The starting design is a 92-residue minibinder that lays two helices against a cation transporter from an unclassified Pseudoclavibacter.

The target, possibly a single domain of that protein: MPMTSANTAPSRLRLILHVPDGLPEAAEVQRLRSAVDSLPGVSAAQVRTGHMQLDGTPVVTVDYSSVGPATPVDSLTGILAAIRSILDDRVESISVDQDPAK

The starting binder: SEEEAAERLLAELLALAAELGASLEDEERERYTNYFSREFERIARRGGDRVLEEIEEVLEEELSAEEKYRRIERILDRGLKEVAREEREERR

The two are predicted to dock like this:
């Protein structure tokens, strides 16, 4: 049963940040979540740590709902800037996934 | 600044990848956007204005997301080959 009752048809995106030198500390994760959640065009941000199933690489996932059709690139630009501000050069790669299952 | 322009272009590529959604199992595209984020500034500084302009022109065209991605991939691949050739020649 979809719980989307929302009329806005929001897009849910997942950024997967590869951090091979180790997971960030909880304070850094919370700072990233707060920075992302405060960006225009972003709602319901969640930041979590984990490992890739394929090779065990440490990862940080940033999940968010994209709201407002005018700013998807602006929202991503802001998220990328937050990532560089908080994680600096620890992020080796970023991939993106669209998660319509929600 | 050029770092801000590079970040905006990376955001454009990630947005394009998200639009292609069903194709994200293609690890080559994922590896390519990661390569872009790490090496773009190096490439842009050597041939950069032309590379940036070509990518921007593709993004503004009325093409499918898949066609845009293929053209951008080709532009980046060509630019990387040019940079590598120029670096080799400078060492002689």

On the binder's first helix, Leu10, Ala11, Glu12, Leu14 and Ala18 cover a mostly nonpolar patch of target Val73, Leu76, Thr77, Leu80 and Val96, while Glu7 forms a salt bridge with target Arg84. On the second, Asn34 and Arg38 meet a target strand at Ser93 and Glu92. All structures and binding effects here are computed, not measured in a laboratory.

## Round 1: R29L

Problem: Binder Arg29, on the second helix, has no lasting target contact. What does R29L do?

Solution: Predicted binding is reduced. The variant cannot be placed reliably on the target, leaving the cause unclear.

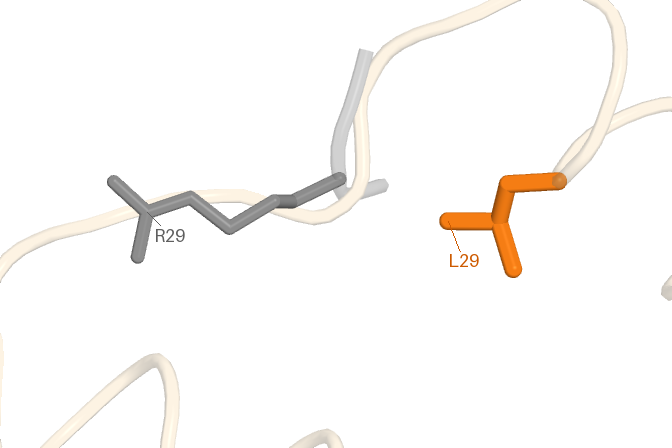
R29L on the earlier pose, old side chain gray and new orange, with no target residue (otherwise blue) near enough to draw. Dashes in these pictures mark polar contacts in a single prediction; the text counts only contacts that most of the models share.

## Round 2: E3A

Problem: Binder Glu3, early in the first helix, also lacks a steady partner. Does E3A matter?

Solution: Predicted binding is essentially unchanged, and the change is dropped. Alanine finds no partner either, though binder Ser37 now meets target Ser93.

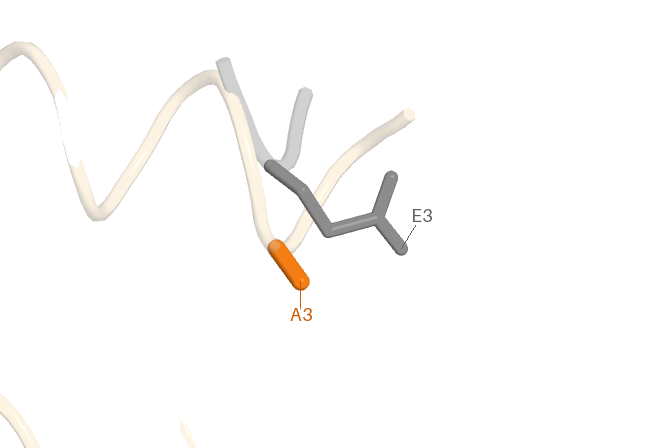
E3A, with no target residue in range.

## Round 3: L10V+E12L

Problem: Binder Leu10 rests on target Leu80, and binder Glu12 on target Val73. How does L10V+E12L fare?

Solution: It scores below the working design, with no dependable pose. Valine may fall short of Leu80, but either change could be responsible.

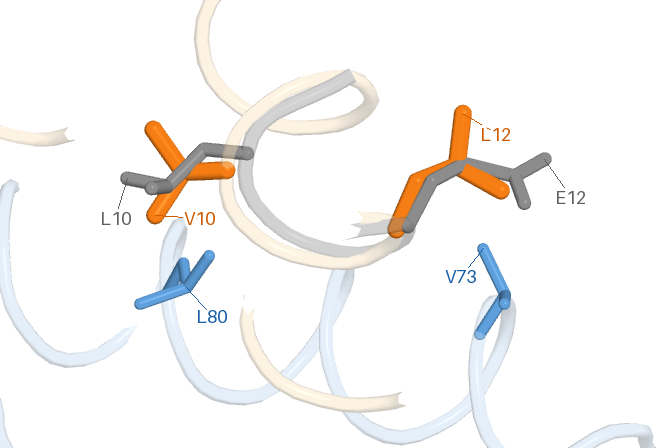
L10V+E12L beside target Val73 and Leu80.

## Round 4: A11G

Problem: Binder Ala11 sits against Leu76 and Thr77 on the target helix. What follows when A11G removes its methyl group?

Solution: Predicted binding is greatly reduced, and placement becomes uncertain. Glycine probably sacrifices a snug contact and loosens the binder helix.

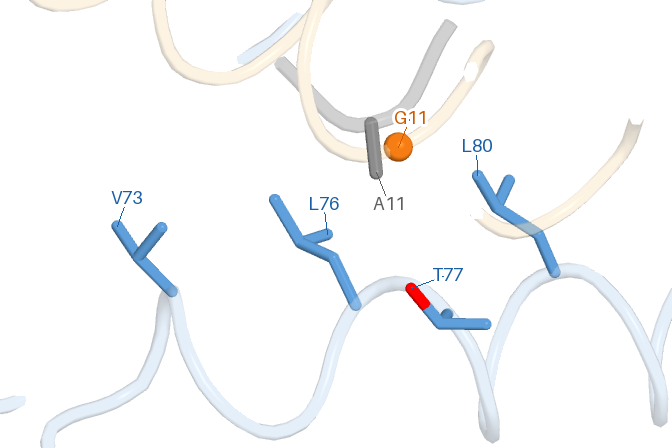
A11G facing target Val73, Leu76, Thr77 and Leu80.

## Round 5: A11Y+A18W

Problem: Binder Ala11 touches target Leu76 and Thr77, and binder Ala18 touches target Val96. What about two aromatics, A11Y+A18W?

Solution: The pair is computed to be strongly unfavorable. No clear pose emerges, perhaps because one or both rings lack room.

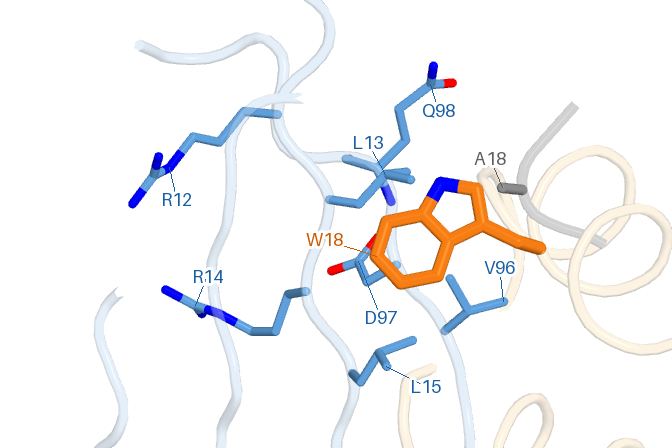
A18W on the earlier pose, near target Arg12 to Leu15 and Val96 to Gln98.

## Round 6: E41L

Problem: Binder Glu41, on the second helix, makes no consistent contact. How does E41L compare?

Solution: It is predicted to bind far more tightly and becomes the working design. Leucine only grazes target Val91, Glu92 and Ser93, so removing a negative charge near Glu92 may contribute. Binder Glu7, Arg8 and Thr33 gain contacts with target Ala81, Asp74 and Ser95 respectively, while binder Ala18 leaves target Val96.

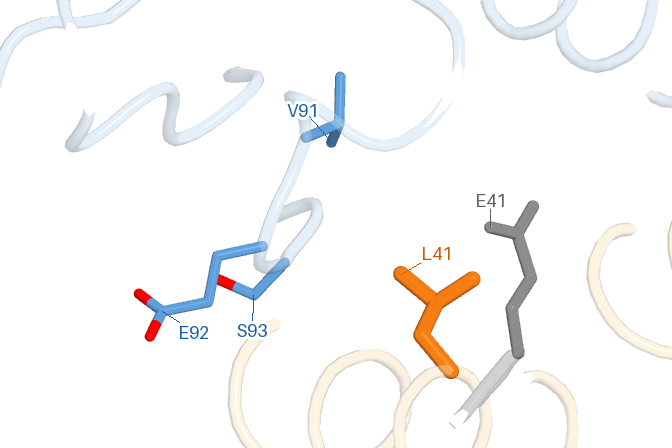
E41L near target Val91, Glu92 and Ser93, with the old binder laid onto the new pose.

## Round 7: L14F

Problem: Binder Leu14 lies against target Leu80 and Val96. What does a ring, L14F, do here?

Solution: The variant scores far below the working design. Without a trustworthy pose, contacts cannot explain why.

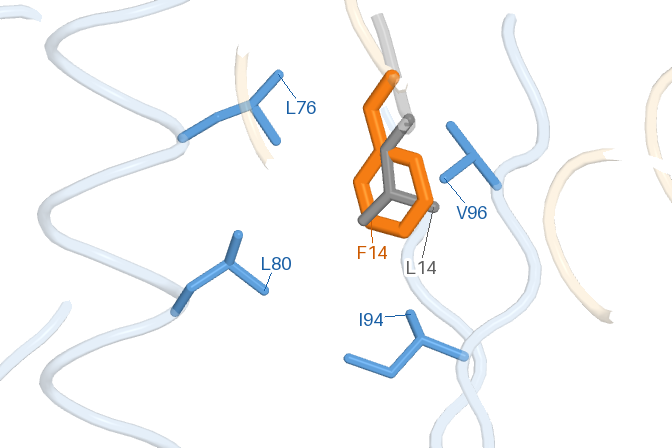
L14F among target Leu76, Leu80, Ile94 and Val96.

## Round 8: E19Q

Problem: Binder Glu19, on the first helix, has no regular partner. Does neutralizing it with E19Q register?

Solution: Predicted binding is about the same, so glutamate stays. Glutamine likewise holds no target contact.

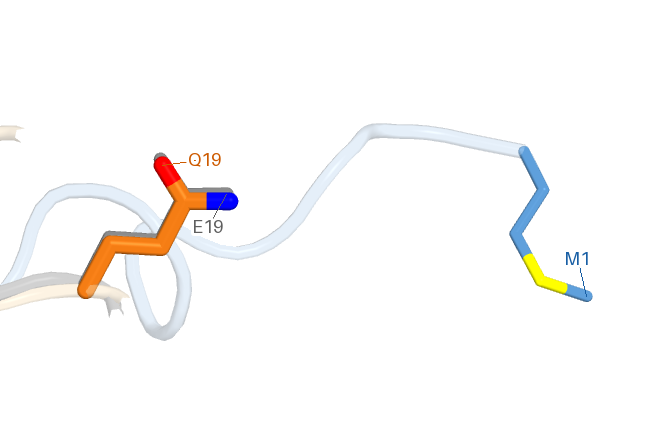
E19Q with target Met1.

## Round 9: L41V

Problem: Binder Leu41 brushes target Val91, Glu92 and Ser93. What happens with the shorter L41V?

Solution: It is predicted to bind more weakly. Valine loses those light contacts, and binder Arg45 releases target Asp89 and Val91, although binder Ala18 regains target Val96. Leucine's reach or helix preference therefore seems to matter beyond charge removal.

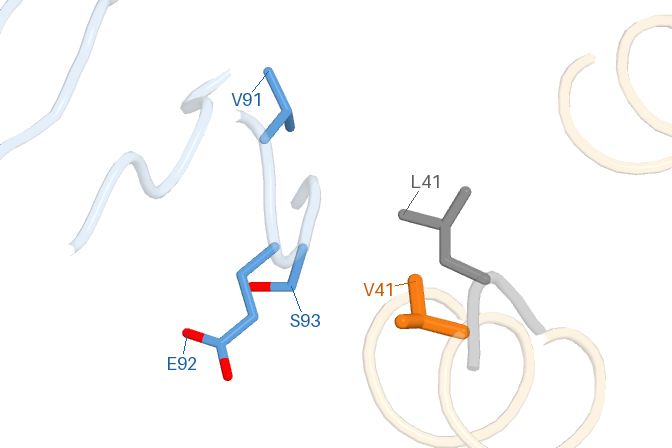
L41V beside target Val91, Glu92 and Ser93.

## Round 10: A18T

Problem: Binder Ala18 now just reaches target Gln98. What comes of A18T?

Solution: It scores about level and is not kept. Threonine skims target Val96 and Gln98, suggesting some tolerance at this edge, while binder Arg29 loses its salt bridge to target Asp97.

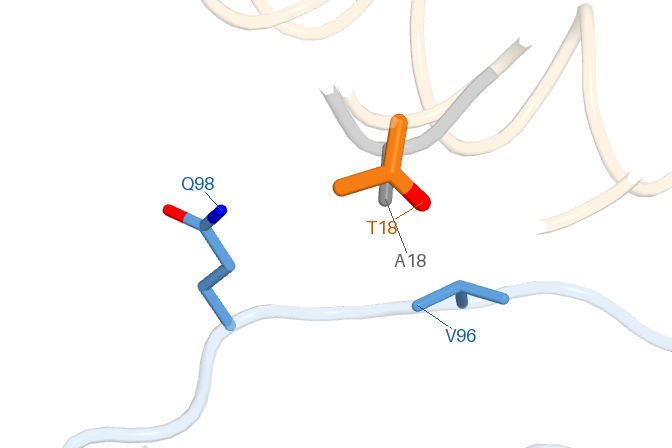
A18T near target Val96 and Gln98.

## Round 11: A11V+T33N

Problem: Binder Ala11 meets target Leu76 and Thr77. Binder Thr33 lies on target Ser95 and Val96, hydrogen bonding to the latter's backbone. How does A11V+T33N do?

Solution: Predicted binding is sharply reduced. Valine adds target Leu80 and asparagine keeps threonine's contacts, but binder Glu7, Arg8 and Asn34 lose links to target Ala81, Asp74 and Ser93. Valine may wedge the surfaces apart, though neither change is tested alone.

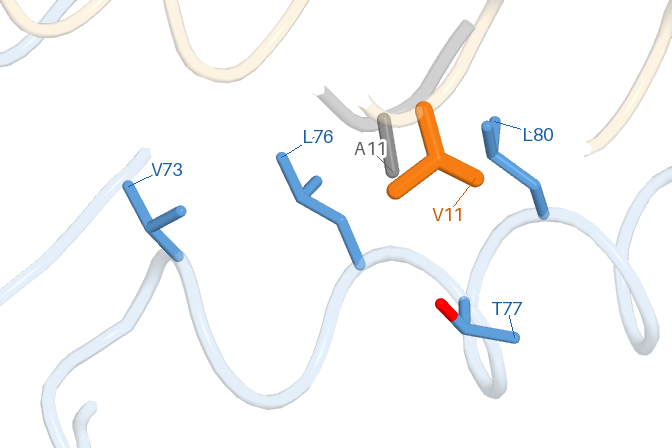
A11V against target Val73, Leu76, Thr77 and Leu80.

## Round 12: L14I

Problem: Binder Leu14 spans target Leu80 and Val96. Does its isomer, through L14I, behave differently?

Solution: The change is computed to be unfavorable, despite an added contact with target Leu76. Branching near the backbone may suit this helical site poorly.

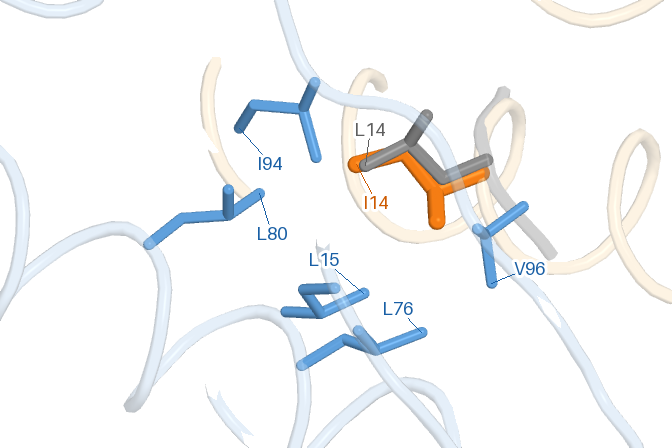
L14I among target Leu15, Leu76, Leu80, Ile94 and Val96.

## Round 13: E7D

Problem: Binder Glu7 touches target Leu80, Ala81 and Arg84, pairing with the arginine's charge. What does the shorter E7D bring?

Solution: Predicted binding is improved, and the change carries forward. Aspartate stops packing against Arg84 but keeps the salt bridge and other contacts, possibly with less flexibility to surrender on binding.

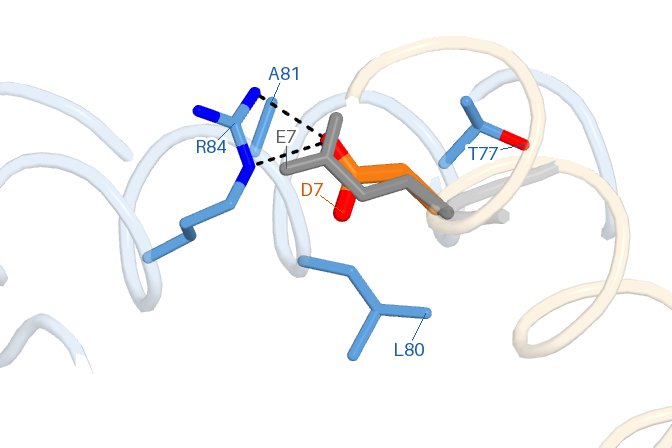
E7D by target Thr77, Leu80, Ala81 and Arg84.

## Round 14: E3V+L10Q

Problem: Binder Glu3 now forms a salt bridge with target Arg84, and binder Leu10 covers target Leu80. Where does E3V+L10Q land?

Solution: It scores below the working design. Both residues still touch their partners, but that bridge disappears, and binder Asp7 and Leu14 slip off target Leu80 and Leu76. Polar glutamine on a greasy surface is one plausible cost.

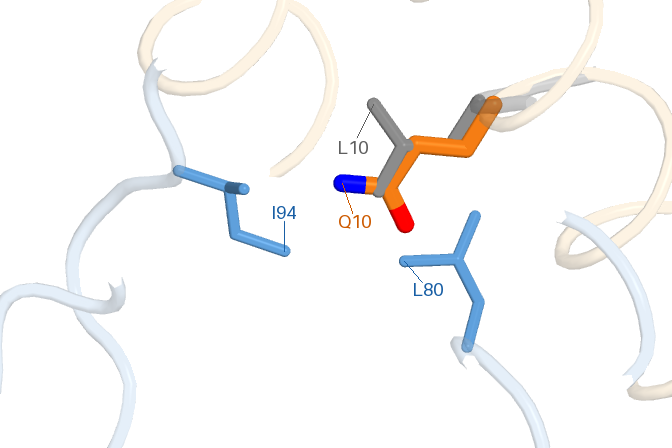
L10Q near target Leu80 and Ile94.

## Round 15: E3A+L14F

Problem: Binder Glu3 pairs with target Arg84, while binder Leu14 contacts target Leu76, Leu80 and Val96. What does E3A+L14F give?

Solution: The pair is predicted to bind more tightly, and both changes stay. Alanine touches Arg84 without the bridge, and phenylalanine additionally reaches target Ile94. Binder Asn34 gains a backbone hydrogen bond to Ile94, and binder Arg38 a bridge to target Glu92, while binder Arg29 loses target Asp97. Given round 7, the ring's fit seems to depend on context, perhaps binder Asp7, Ala3 or both.

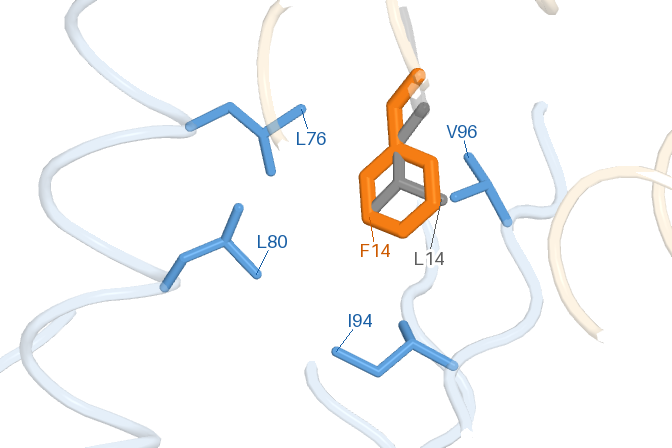
L14F with target Leu76, Leu80, Ile94 and Val96.

## Round 16: F14W+E30Q

Problem: Binder Phe14 nestles among target Leu76, Leu80, Ile94 and Val96, and binder Glu30 abuts the like-charged target Asp97. What about F14W+E30Q?

Solution: It is computed to be highly unfavorable, with no credible pose. Tryptophan may be too large, but its effect cannot be separated from glutamine's.

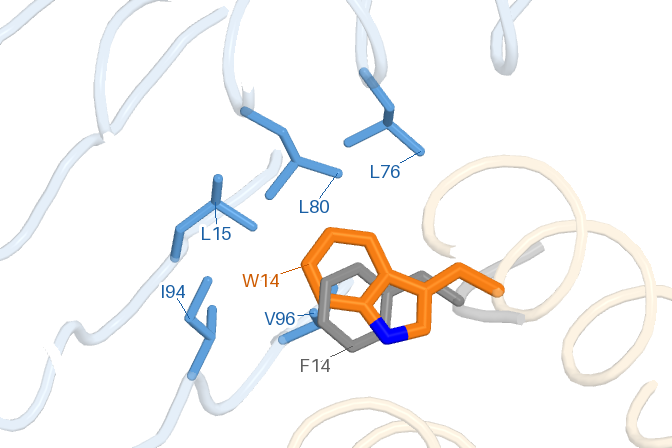
F14W among target Leu15, Leu76, Leu80, Ile94 and Val96.

## Round 17: D7E+F14L

Problem: Binder Asp7 bridges to target Arg84, and binder Phe14 occupies that same nonpolar cluster. What happens when D7E+F14L restores the original residues?

Solution: Predicted binding is much reduced. The bridge, the ring's contact with target Ile94 and binder Asn34's backbone bond all vanish. Binder Ala3 thus appears insufficient without one or both replaced residues.

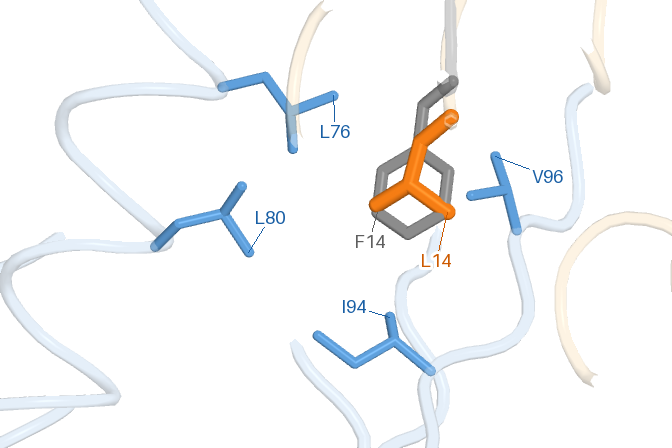
F14L beside target Leu76, Leu80, Ile94 and Val96.

## Round 18: G21E+R29L

Problem: Binder Gly21 has no stable contact, and binder Arg29 sits near another positive charge, target Lys102. How does G21E+R29L compare?

Solution: It scores above the working design and replaces it. Leucine settles onto target Val96 and Gln98, and binder Ser37 and Arg38 gain contacts with target Ser93. Packing may replace repulsion, while binder Glu21, still without a partner, may steady the first helix. R29L alone was unfavorable in round 1, so credit remains uncertain.

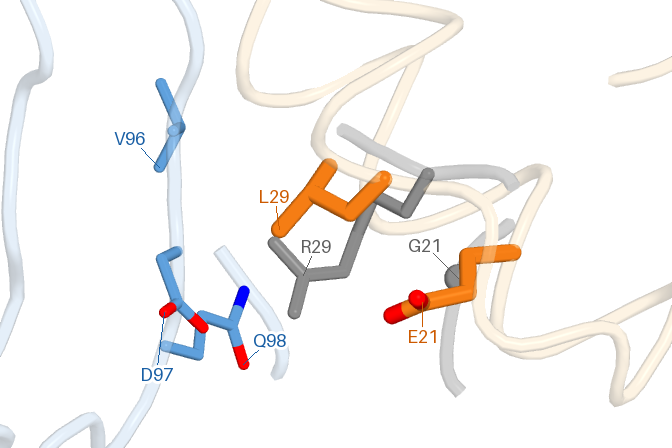
G21E+R29L with target Val96, Asp97 and Gln98.

## Round 19: E30R

Problem: Binder Glu30 leans on target Ser95 and the negative Asp97. What does reversing its charge with E30R do?

Solution: The variant is predicted to bind more weakly. Arginine bridges to Asp97 and makes a backbone hydrogen bond with Ser95, but binder Ser37 and Arg38 lose contacts with target Ser93, which may outweigh those gains.

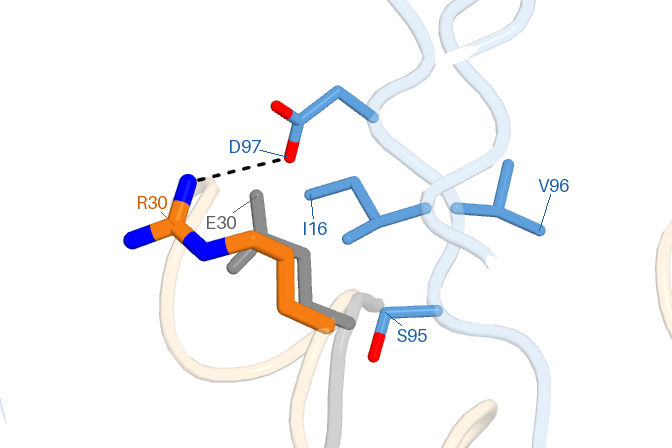
E30R near target Ile16, Ser95, Val96 and Asp97.

## What the target wants

The best design comes from round 18. It carries E3A+E7D+L14F+G21E+R29L+E41L and scores far above the start, with a confidently predicted interface.

Its sequence: SEAEAADRLLAELFALAAELEASLEDEELERYTNYFSREFLRIARRGGDRVLEEIEEVLEEELSAEEKYRRIERILDRGLKEVAREEREERR

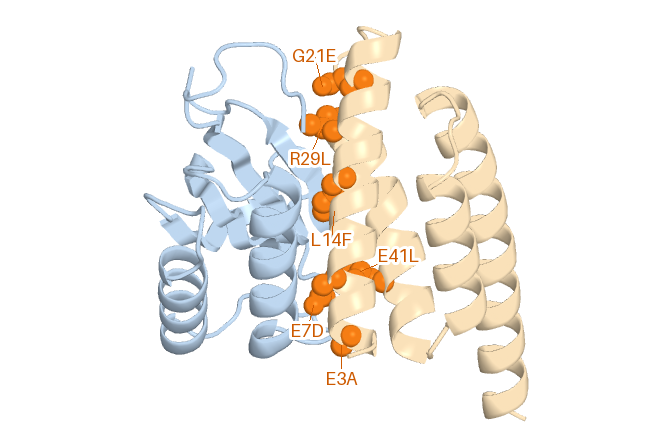
The final complex, target pale blue and binder pale orange, with changed side chains as orange spheres.

On the binder's first helix, the predictions favor a nonpolar core over target Leu76, Leu80, Ile94 and Val96: leucine at 10, a small alanine at 11 and, alongside Ala3 and Asp7, phenylalanine at 14. Binder Asp7 and Arg8 border it with salt bridges to target Arg84 and Asp74.

On the second helix, they favor polar Thr33, Asn34, Ser37, Arg38 and Arg45, which hydrogen bond along the target from Asp88 to Val96. Leucine suits binder position 41, and also position 29 in the later design with Glu21.

The predictions argue against glycine at binder position 11, isoleucine at 14, valine at 41 and arginine at 30. Paired changes also cast doubt on larger residues at 11, tryptophan at 14 and replacing Leu10. A new local contact can still leave predicted binding weaker when established ones are lost elsewhere.